# Editing an antibody against a Rab-GAP TBC domain-containing protein

The target is a Rab-GAP TBC domain-containing protein (residues unprefixed): MLGLRSDQEVLGELVRTKAPAVGQLMDQYPGIWTLVVSRWFICLYIDILPIETVLRIWDCLFYEGSKVLFRVALTLIVHHQSEILRARSLPDVCECFKQITQGAFTLDCHTFMQKIFSEPGSLSRTTIEKLREKYRKQVEEESHQP

Starting antibody Fv (heavy chain H: and light chain L:, each numbered sequentially): VH: QVQLQQSGPELVRPGASVKMSCKASGYTFTGYYIHWVKQRPGQALEWIGMILPLSGKPTLNQKFRGKATLNVDKSSNTAYMQLSSLTSEDSAVYYCARETLYDAYWGQGTTLTVSS VL: DIQMTQSPASLSASVGETVTITCRASENIDGELTWYQQKQGKSPQLLVYNANSLAEGVPSRFSGSGSGTQFSLKINSLQPEDFGGYFCQHYIHLRVTFGGGTKLEVK

Computed backbone of the complex, before any changes:
Amino acid sequence: MLGLRSDQEVLGELVRTKAPAVGQLMDQYPGIWTLVVSRWFICLYIDILPIETVLRIWDCLFYEGSKVLFRVALTLIVHHQSEILRARSLPDVCECFKQITQGAFTLDCHTFMQKIFSEPGSLSRTTIEKLREKYRKQVEEESHQP
Amino acid sequence: QVQLQQSGPELVRPGASVKMSCKASGYTFTGYYIHWVKQRPGQALEWIGMILPLSGKPTLNQKFRGKATLNVDKSSNTAYMQLSSLTSEDSAVYYCARETLYDAYWGQGTTLTVSS
Amino acid sequence: DIQMTQSPASLSASVGETVTITCRASENIDGELTWYQQKQGKSPQLLVYNANSLAEGVPSRFSGSGSGTQFSLKINSLQPEDFGGYFCQHYIHLRVTFGGGTKLEVK
């Protein structure tokens, strides 16, 4: 799970850049990204998003690589910023992250797939790979500490 | 039932410090912010700040930086607020509150009197 | 920082009258507005959340409305227990702001 834990932390860093207010909110909750998005990355959005949308994401994954997983997560988060920012407790955050994966925004897979390339803005592979290496080293160090 | 029980009234001298408490019961303490609010007699509510017990991380209104310090003790489900360098302007009722999207629970208030 | 401007600051009315209290936000807050009642010597009590949803146990003579920057609390057919203080509140993004309050007094 080393690569998975590091990618969850990479998402957190990207959120601090792309949606700073959400980043600030989420920073109040230790371990929050693992708690709310682990299934998104573990399951490659299976049983998280509508099946037609998942299949389109997987097509992009084979062509564009794993960067698309971050685009999907960032699109969900950026699009629902105002709902996330209403959270006033840990249960509120958890419920909100469950709800933003459902409904009309994600059911229209053609429109949703267009939005994952526009709503997050620019997303550099170099930045992602630097962040992956940073957090991969931190996760490895934590796992080998007694 | 959700309850917030605050410590009793305080009478203190100018320049001193005071620490008041807010004991929570009836819910999972660590996952909800405890807010602190000031109300001088006949005046509006002022938000002092809040603290999440899970992290122990406070968020303060800029107006109260240097005046108020927020802490929690997770083992006793109690939030604390310390007010320092007291003046007559600090004489007020102080409330703690736990707020959700749908509900709000307030303590009974702690009356602070700063007398010269 | 978002400013909440509440009006009127004071209001005199008789039992049975209908009154309206307003709250204006300095910027768009969508529907993120809460109304509290505070009787003298007591802690605040939740009346309305999300601008227009009544809290549990609140009589139907209370209603909230508005969105964006303009919000109202309406009390139909005032009862003796309705006299007291009323506050609007906005909470988002680790920041809470209260309106200045309205004192509703018996005429």

All structures and effects on binding here are computed, not measured.

## Variant 1

Is predicted binding lower or higher after H:Thr59Val + L:Tyr91Leu?

Lower. In the starting design, H:Thr59 in CDR-H2 only grazes Gln28, while L:Tyr91 in CDR-L3 lies against Arg88. Losing an aromatic ring beside arginine may be costly, but the variant has no reliable model, and neither edit is tested alone.

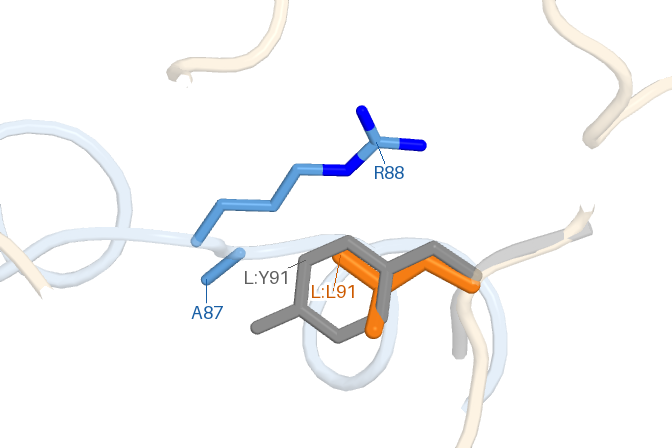
L:Tyr91Leu near Ala87 and Arg88, with the old side chain gray, the new one orange and target residues blue. Each close-up shows one of several predicted models, with close polar atoms joined by dashes; some don't hold up in repeat predictions, and the text doesn't count them.

## Variant 2

How would H:Leu54Phe change engagement with the target?

It weakens predicted engagement. H:Leu54 in CDR-H2 rests against Pro30. A bulkier ring may fit poorly there, although the modelled complex is too uncertain to show this.

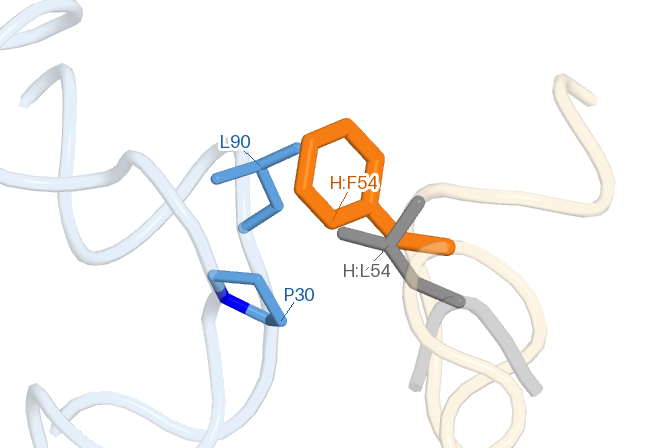
H:Leu54Phe near target Pro30 and Leu90.

## Variant 3

Does L:Glu32Asp + L:Ile92Phe compromise recognition?

No, predicted recognition improves, and this becomes the current lead. The shorter L:Asp32 in CDR-L1 keeps the salt bridge to Arg86. In CDR-L3, L:Ile92 touches only Leu85, whereas phenylalanine spans Ser82, Leu85 and Arg86. Broader coverage of this helix plausibly helps, though the edits share the credit. Elsewhere, H:Tyr33 gains a hydrogen bond to Gln28.

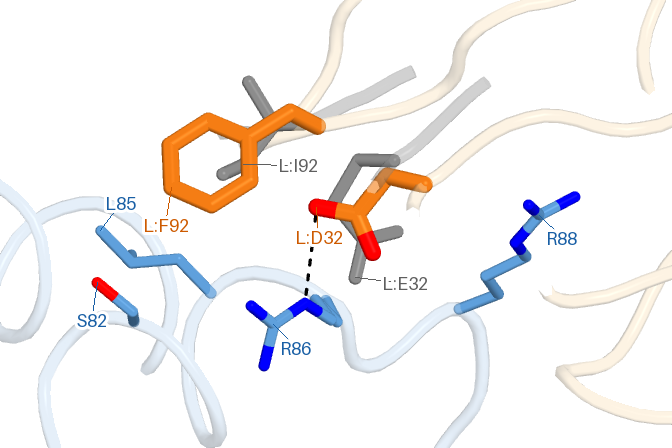
L:Glu32Asp + L:Ile92Phe with target Ser82, Leu85, Arg86 and Arg88.

## Variant 4

Can the L:Asp30Asn + L:Tyr91Arg variant out-bind the current lead?

No, it is predicted to fall short. L:Asn30 in CDR-L1 exchanges a salt bridge with Arg86 for hydrogen bonds to Ser82 and Arg86, and L:Asp32 switches its bridge from Arg86 to Arg88. L:Arg91 loses tyrosine's bond to the Ala87 backbone and puts positive charge beside Arg88. Both edits probably make a poorer electrostatic match for these arginines.

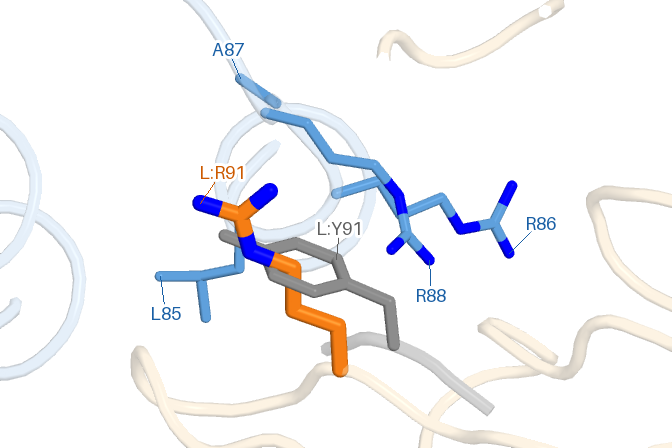
L:Tyr91Arg beside target Arg86, Ala87 and Arg88.

## Variant 5

Is H:Lys57Gln + L:Phe92Ile likely to hurt the interaction?

Yes, it is predicted to hurt. Position H:57 in CDR-H2 only brushes the target with either residue. Restoring L:Ile92 gives up the ring's contacts with Ser82, Leu85 and Arg86, and L:Asp32 again swaps Arg86 for Arg88. The light-chain edit seems the likelier cause, but it is not isolated.

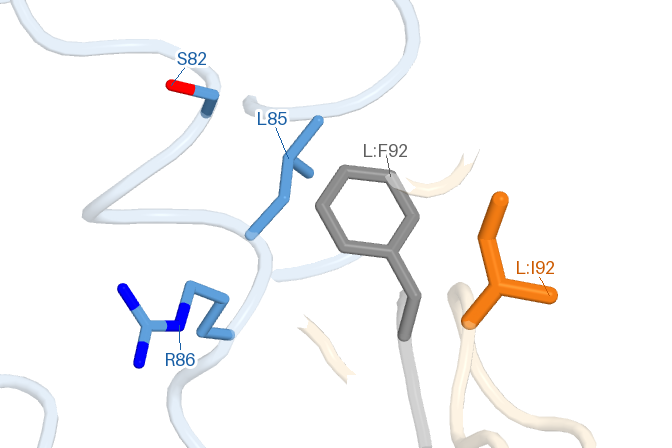
L:Phe92Ile with target Ser82, Leu85 and Arg86.

## Variant 6

Is predicted binding lower or higher after H:Glu99Phe + L:His93Pro?

Much lower. In the current lead, H:Glu99 in CDR-H3 forms a salt bridge with Arg88, and L:His93 in CDR-L3 hydrogen-bonds to Ala21, Gln24 and, backbone to backbone, Leu85. Phenylalanine has no charge, and proline has no backbone NH to donate. Without a dependable structure, the two effects cannot be separated.

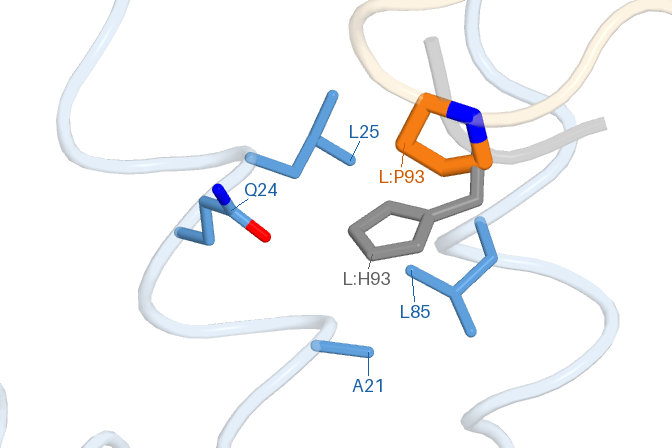
L:His93Pro among target Ala21, Gln24, Leu25 and Leu85.

## Variant 7

How would L:Asp32Glu + L:His93Val change engagement?

It weakens modelled engagement. Either acid at L:32 bridges to Arg86. L:Val93 touches Gln24, Leu25 and Leu85 but makes none of histidine's hydrogen bonds, suggesting that nonpolar contact alone is a poor substitute. H:Tyr33 and H:Leu52 also lose contacts.

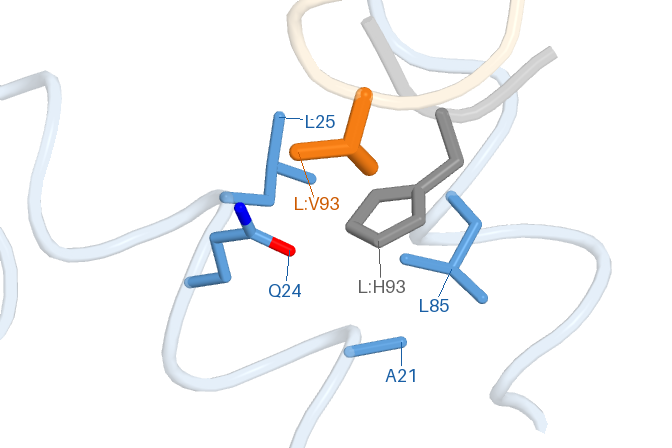
L:His93Val among target Ala21, Gln24, Leu25 and Leu85.

## Variant 8

Does H:Leu52Met + H:Leu101Lys compromise recognition?

No, computed recognition improves, and both edits join the current lead. H:Met52 in CDR-H2 meets Gln28 and Tyr29 just as leucine does. H:Lys101 in CDR-H3 adds a salt bridge to Glu83 and a bond from its backbone to Asp92, while neighboring H:Tyr102 gains a hydrogen bond to Glu95. Positive charge facing this acidic patch is a plausible reason for the pair's gain.

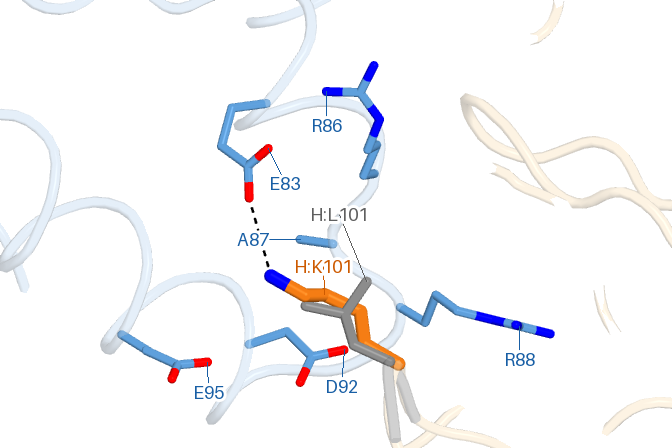
H:Leu101Lys with target Glu83, Arg88, Asp92 and Glu95.

## Variant 9

Can the H:Tyr33Phe variant out-bind the current lead?

Yes, it is predicted to, and it takes over as the lead. Removing this CDR-H1 hydroxyl sacrifices a hydrogen bond to Gln28, while the ring stays against Gln28 and Arg88. The contacts do not explain the gain; perhaps the bond fails to repay the cost of taking the hydroxyl out of water.

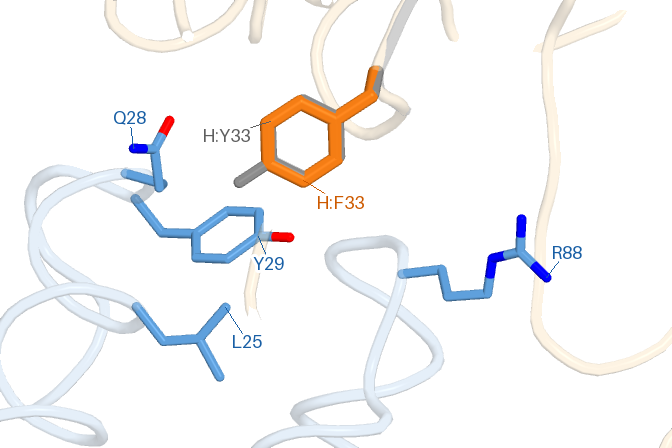
H:Tyr33Phe with target Leu25, Gln28, Tyr29 and Arg88.

## Variant 10

Is H:Tyr32Leu + L:His93Phe likely to hurt the interaction?

Yes, the prediction is weaker binding. H:Tyr32 in CDR-H1 lies against Ser89 and Pro91, which leucine hardly reaches. L:Phe93 keeps the backbone bond to Leu85 but loses the hydrogen bond to Gln24. Either loss could matter, as could the loosening of CDR-H3 from Arg88 and Asp92.

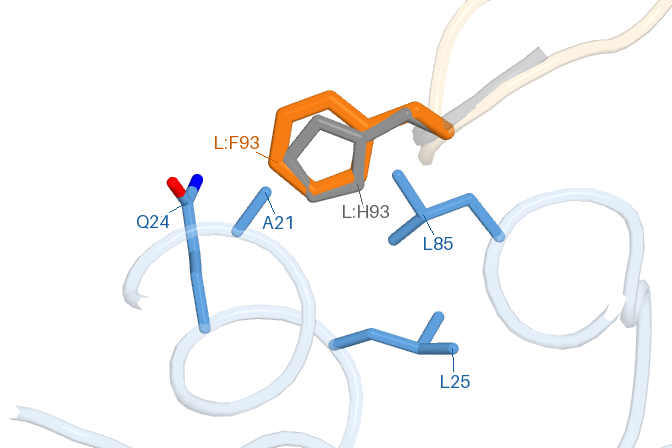
L:His93Phe among target Ala21, Gln24, Leu25 and Leu85.

## Variant 11

Is predicted binding lower or higher after H:Met52Asn + H:Tyr102Asp?

Lower. H:Asn52 hydrogen-bonds to Gln28, but CDR-H2 loses packing against Tyr29 and Pro30. H:Asp102 in CDR-H3 gives up tyrosine's contact with Glu95 and brings an acid toward an acidic surface. The new polar bonds apparently do not make up the difference.

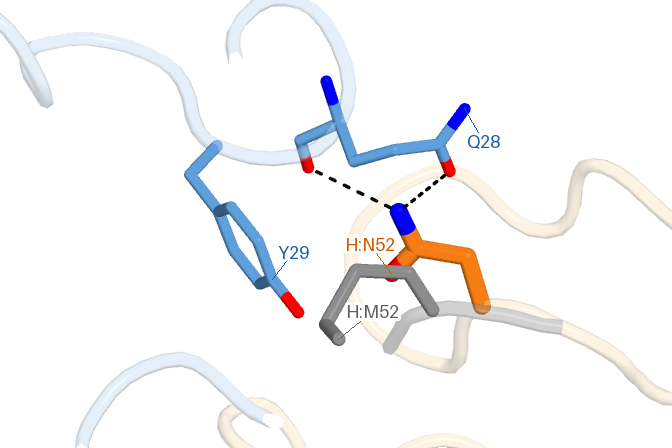
H:Met52Asn beside target Gln28 and Tyr29.

## Variant 12

How would H:Glu99Phe + H:Thr100Ser change engagement?

It strengthens predicted engagement, and both CDR-H3 edits are kept. H:Phe99 forfeits the salt bridge and only skims Arg88, but the backbones of H:Ser100 and L:Tyr91 now hydrogen-bond to that arginine. H:Thr100 makes only glancing contact, so the pair may let the loop settle differently. The result also casts suspicion on the proline in variant 6.

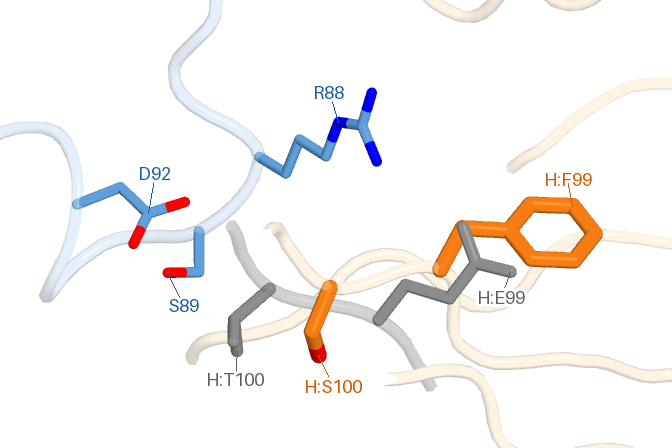
H:Glu99Phe + H:Thr100Ser with target Arg88, Ser89 and Asp92.

## Variant 13

Does L:His93Leu compromise recognition?

Yes, predicted recognition suffers. Leucine touches only Leu25, abandoning histidine's packing and hydrogen bonds with Ala21 and Leu85. Some heavy-chain contacts disappear too. This lone edit suggests that L:His93 helps seat the antibody across two target helices.

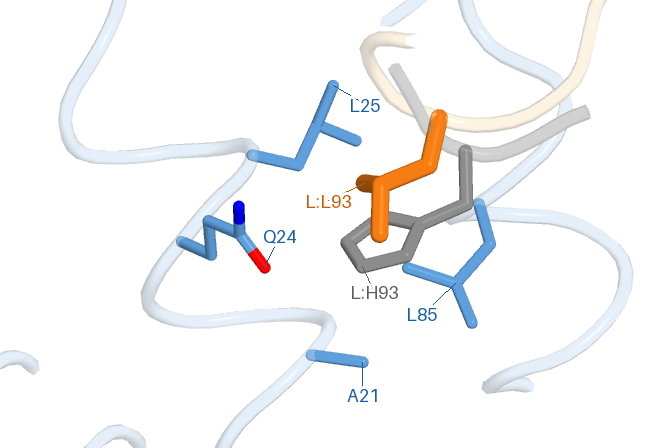
L:His93Leu among target Ala21, Gln24, Leu25 and Leu85.

## Variant 14

Can the H:Leu54Ile variant out-bind the current lead?

No, the prediction is roughly a tie, so leucine stays. Isoleucine keeps contact with Tyr29 but not Pro30, while H:Met52 regains Gln28. The site seems to tolerate a similarly sized aliphatic side chain better than phenylalanine.

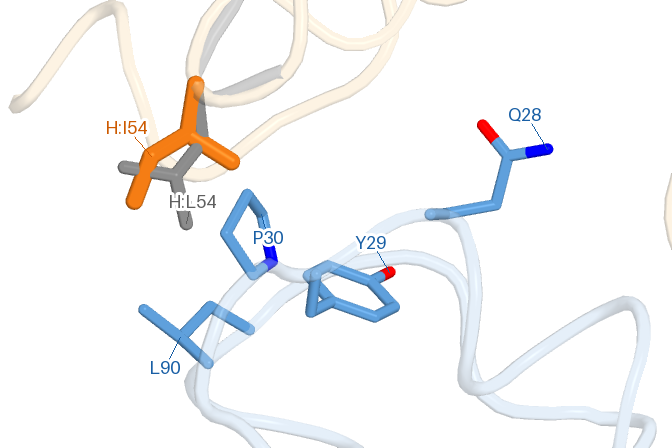
H:Leu54Ile near target Gln28, Tyr29 and Pro30.

## Variant 15

Is H:Thr59His + L:His93Pro likely to hurt the interaction?

Yes, it is predicted to hurt badly. H:His59 gains packing and a hydrogen bond with Gln28, which threonine scarcely meets. L:Pro93 still touches Leu85 but loses the bonds to its backbone and to Ala21. Both variants carrying this proline fall steeply, which points to the importance of the backbone here.

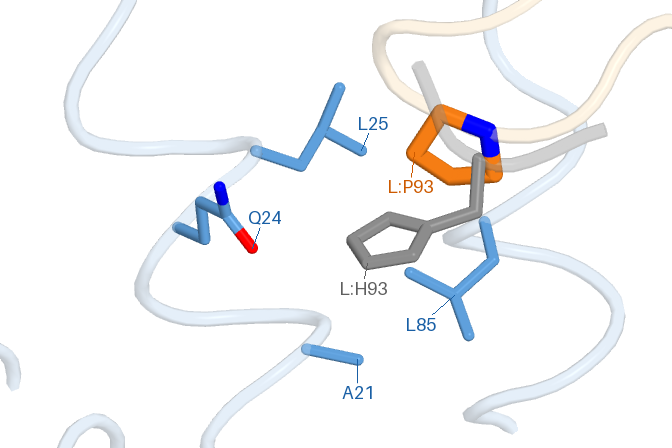
L:His93Pro among target Ala21, Gln24, Leu25 and Leu85.

## Variant 16

Is predicted binding lower or higher after H:Met52Leu + L:His93Tyr?

Neither; it is essentially the same, and the current lead stands. H:Leu52 contacts Tyr29 as methionine does. L:Tyr93 keeps the Leu85 backbone bond, nestles against Ala21 and Leu25, and hydrogen-bonds to Gln24. A polar aromatic ring appears able to stand in for histidine.

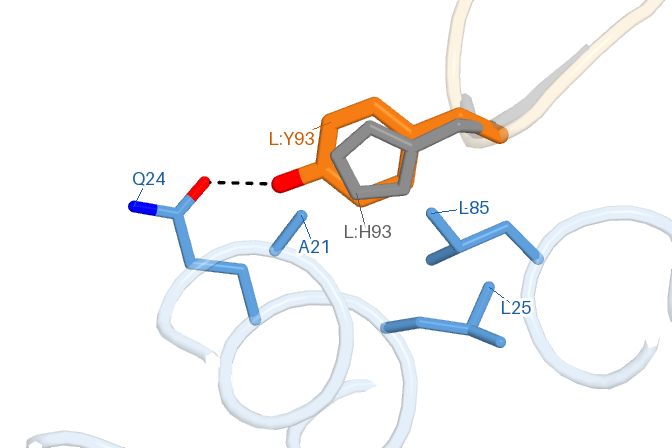
L:His93Tyr among target Ala21, Gln24, Leu25 and Leu85.

## What does this target want from a binder?

The best design is variant 12, predicted to bind far better than the start. It carries H:Tyr33Phe + H:Leu52Met + H:Glu99Phe + H:Thr100Ser + H:Leu101Lys + L:Glu32Asp + L:Ile92Phe.

Final sequence: VH: QVQLQQSGPELVRPGASVKMSCKASGYTFTGYFIHWVKQRPGQALEWIGMIMPLSGKPTLNQKFRGKATLNVDKSSNTAYMQLSSLTSEDSAVYYCARFSKYDAYWGQGTTLTVSS VL: DIQMTQSPASLSASVGETVTITCRASENIDGDLTWYQQKQGKSPQLLVYNANSLAEGVPSRFSGSGSGTQFSLKINSLQPEDFGGYFCQHYFHLRVTFGGGTKLEVK

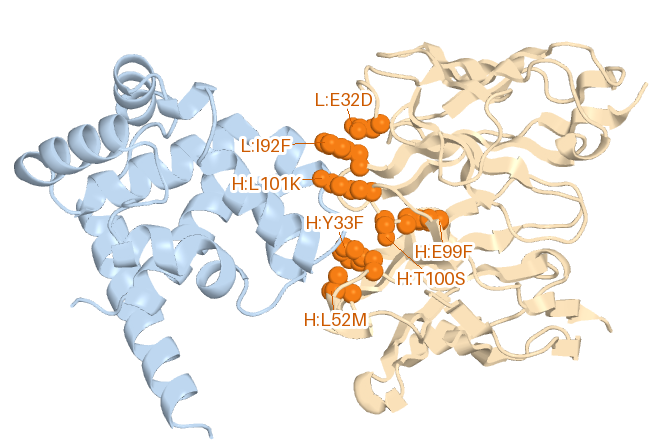
The final complex, with the target pale blue, the binder pale orange and side chains that differ from the start as orange spheres.

On the light chain, the predictions favor acids at L:30 and L:32 facing Arg86, tyrosine at L:91 against Arg88, and phenylalanine at L:92 over Ser82, Leu85 and Arg86. At L:93 they favor a polar ring, histidine or tyrosine, with the backbone bond to Leu85 intact.

On the heavy chain, they favor aromatic rings at H:32 and H:33, medium-sized nonpolar side chains at H:52 and H:54 around Tyr29 and Pro30, and lysine at H:101 near Glu83 and Asp92. With H:Phe99 and H:Ser100 together, backbone hydrogen bonds can hold Arg88 without a salt bridge.

They disfavor aliphatic residues and especially proline at L:93, and phenylalanine at H:54. Paired edits also caution against positive charge at L:91, asparagine at H:52 and an acid at H:102.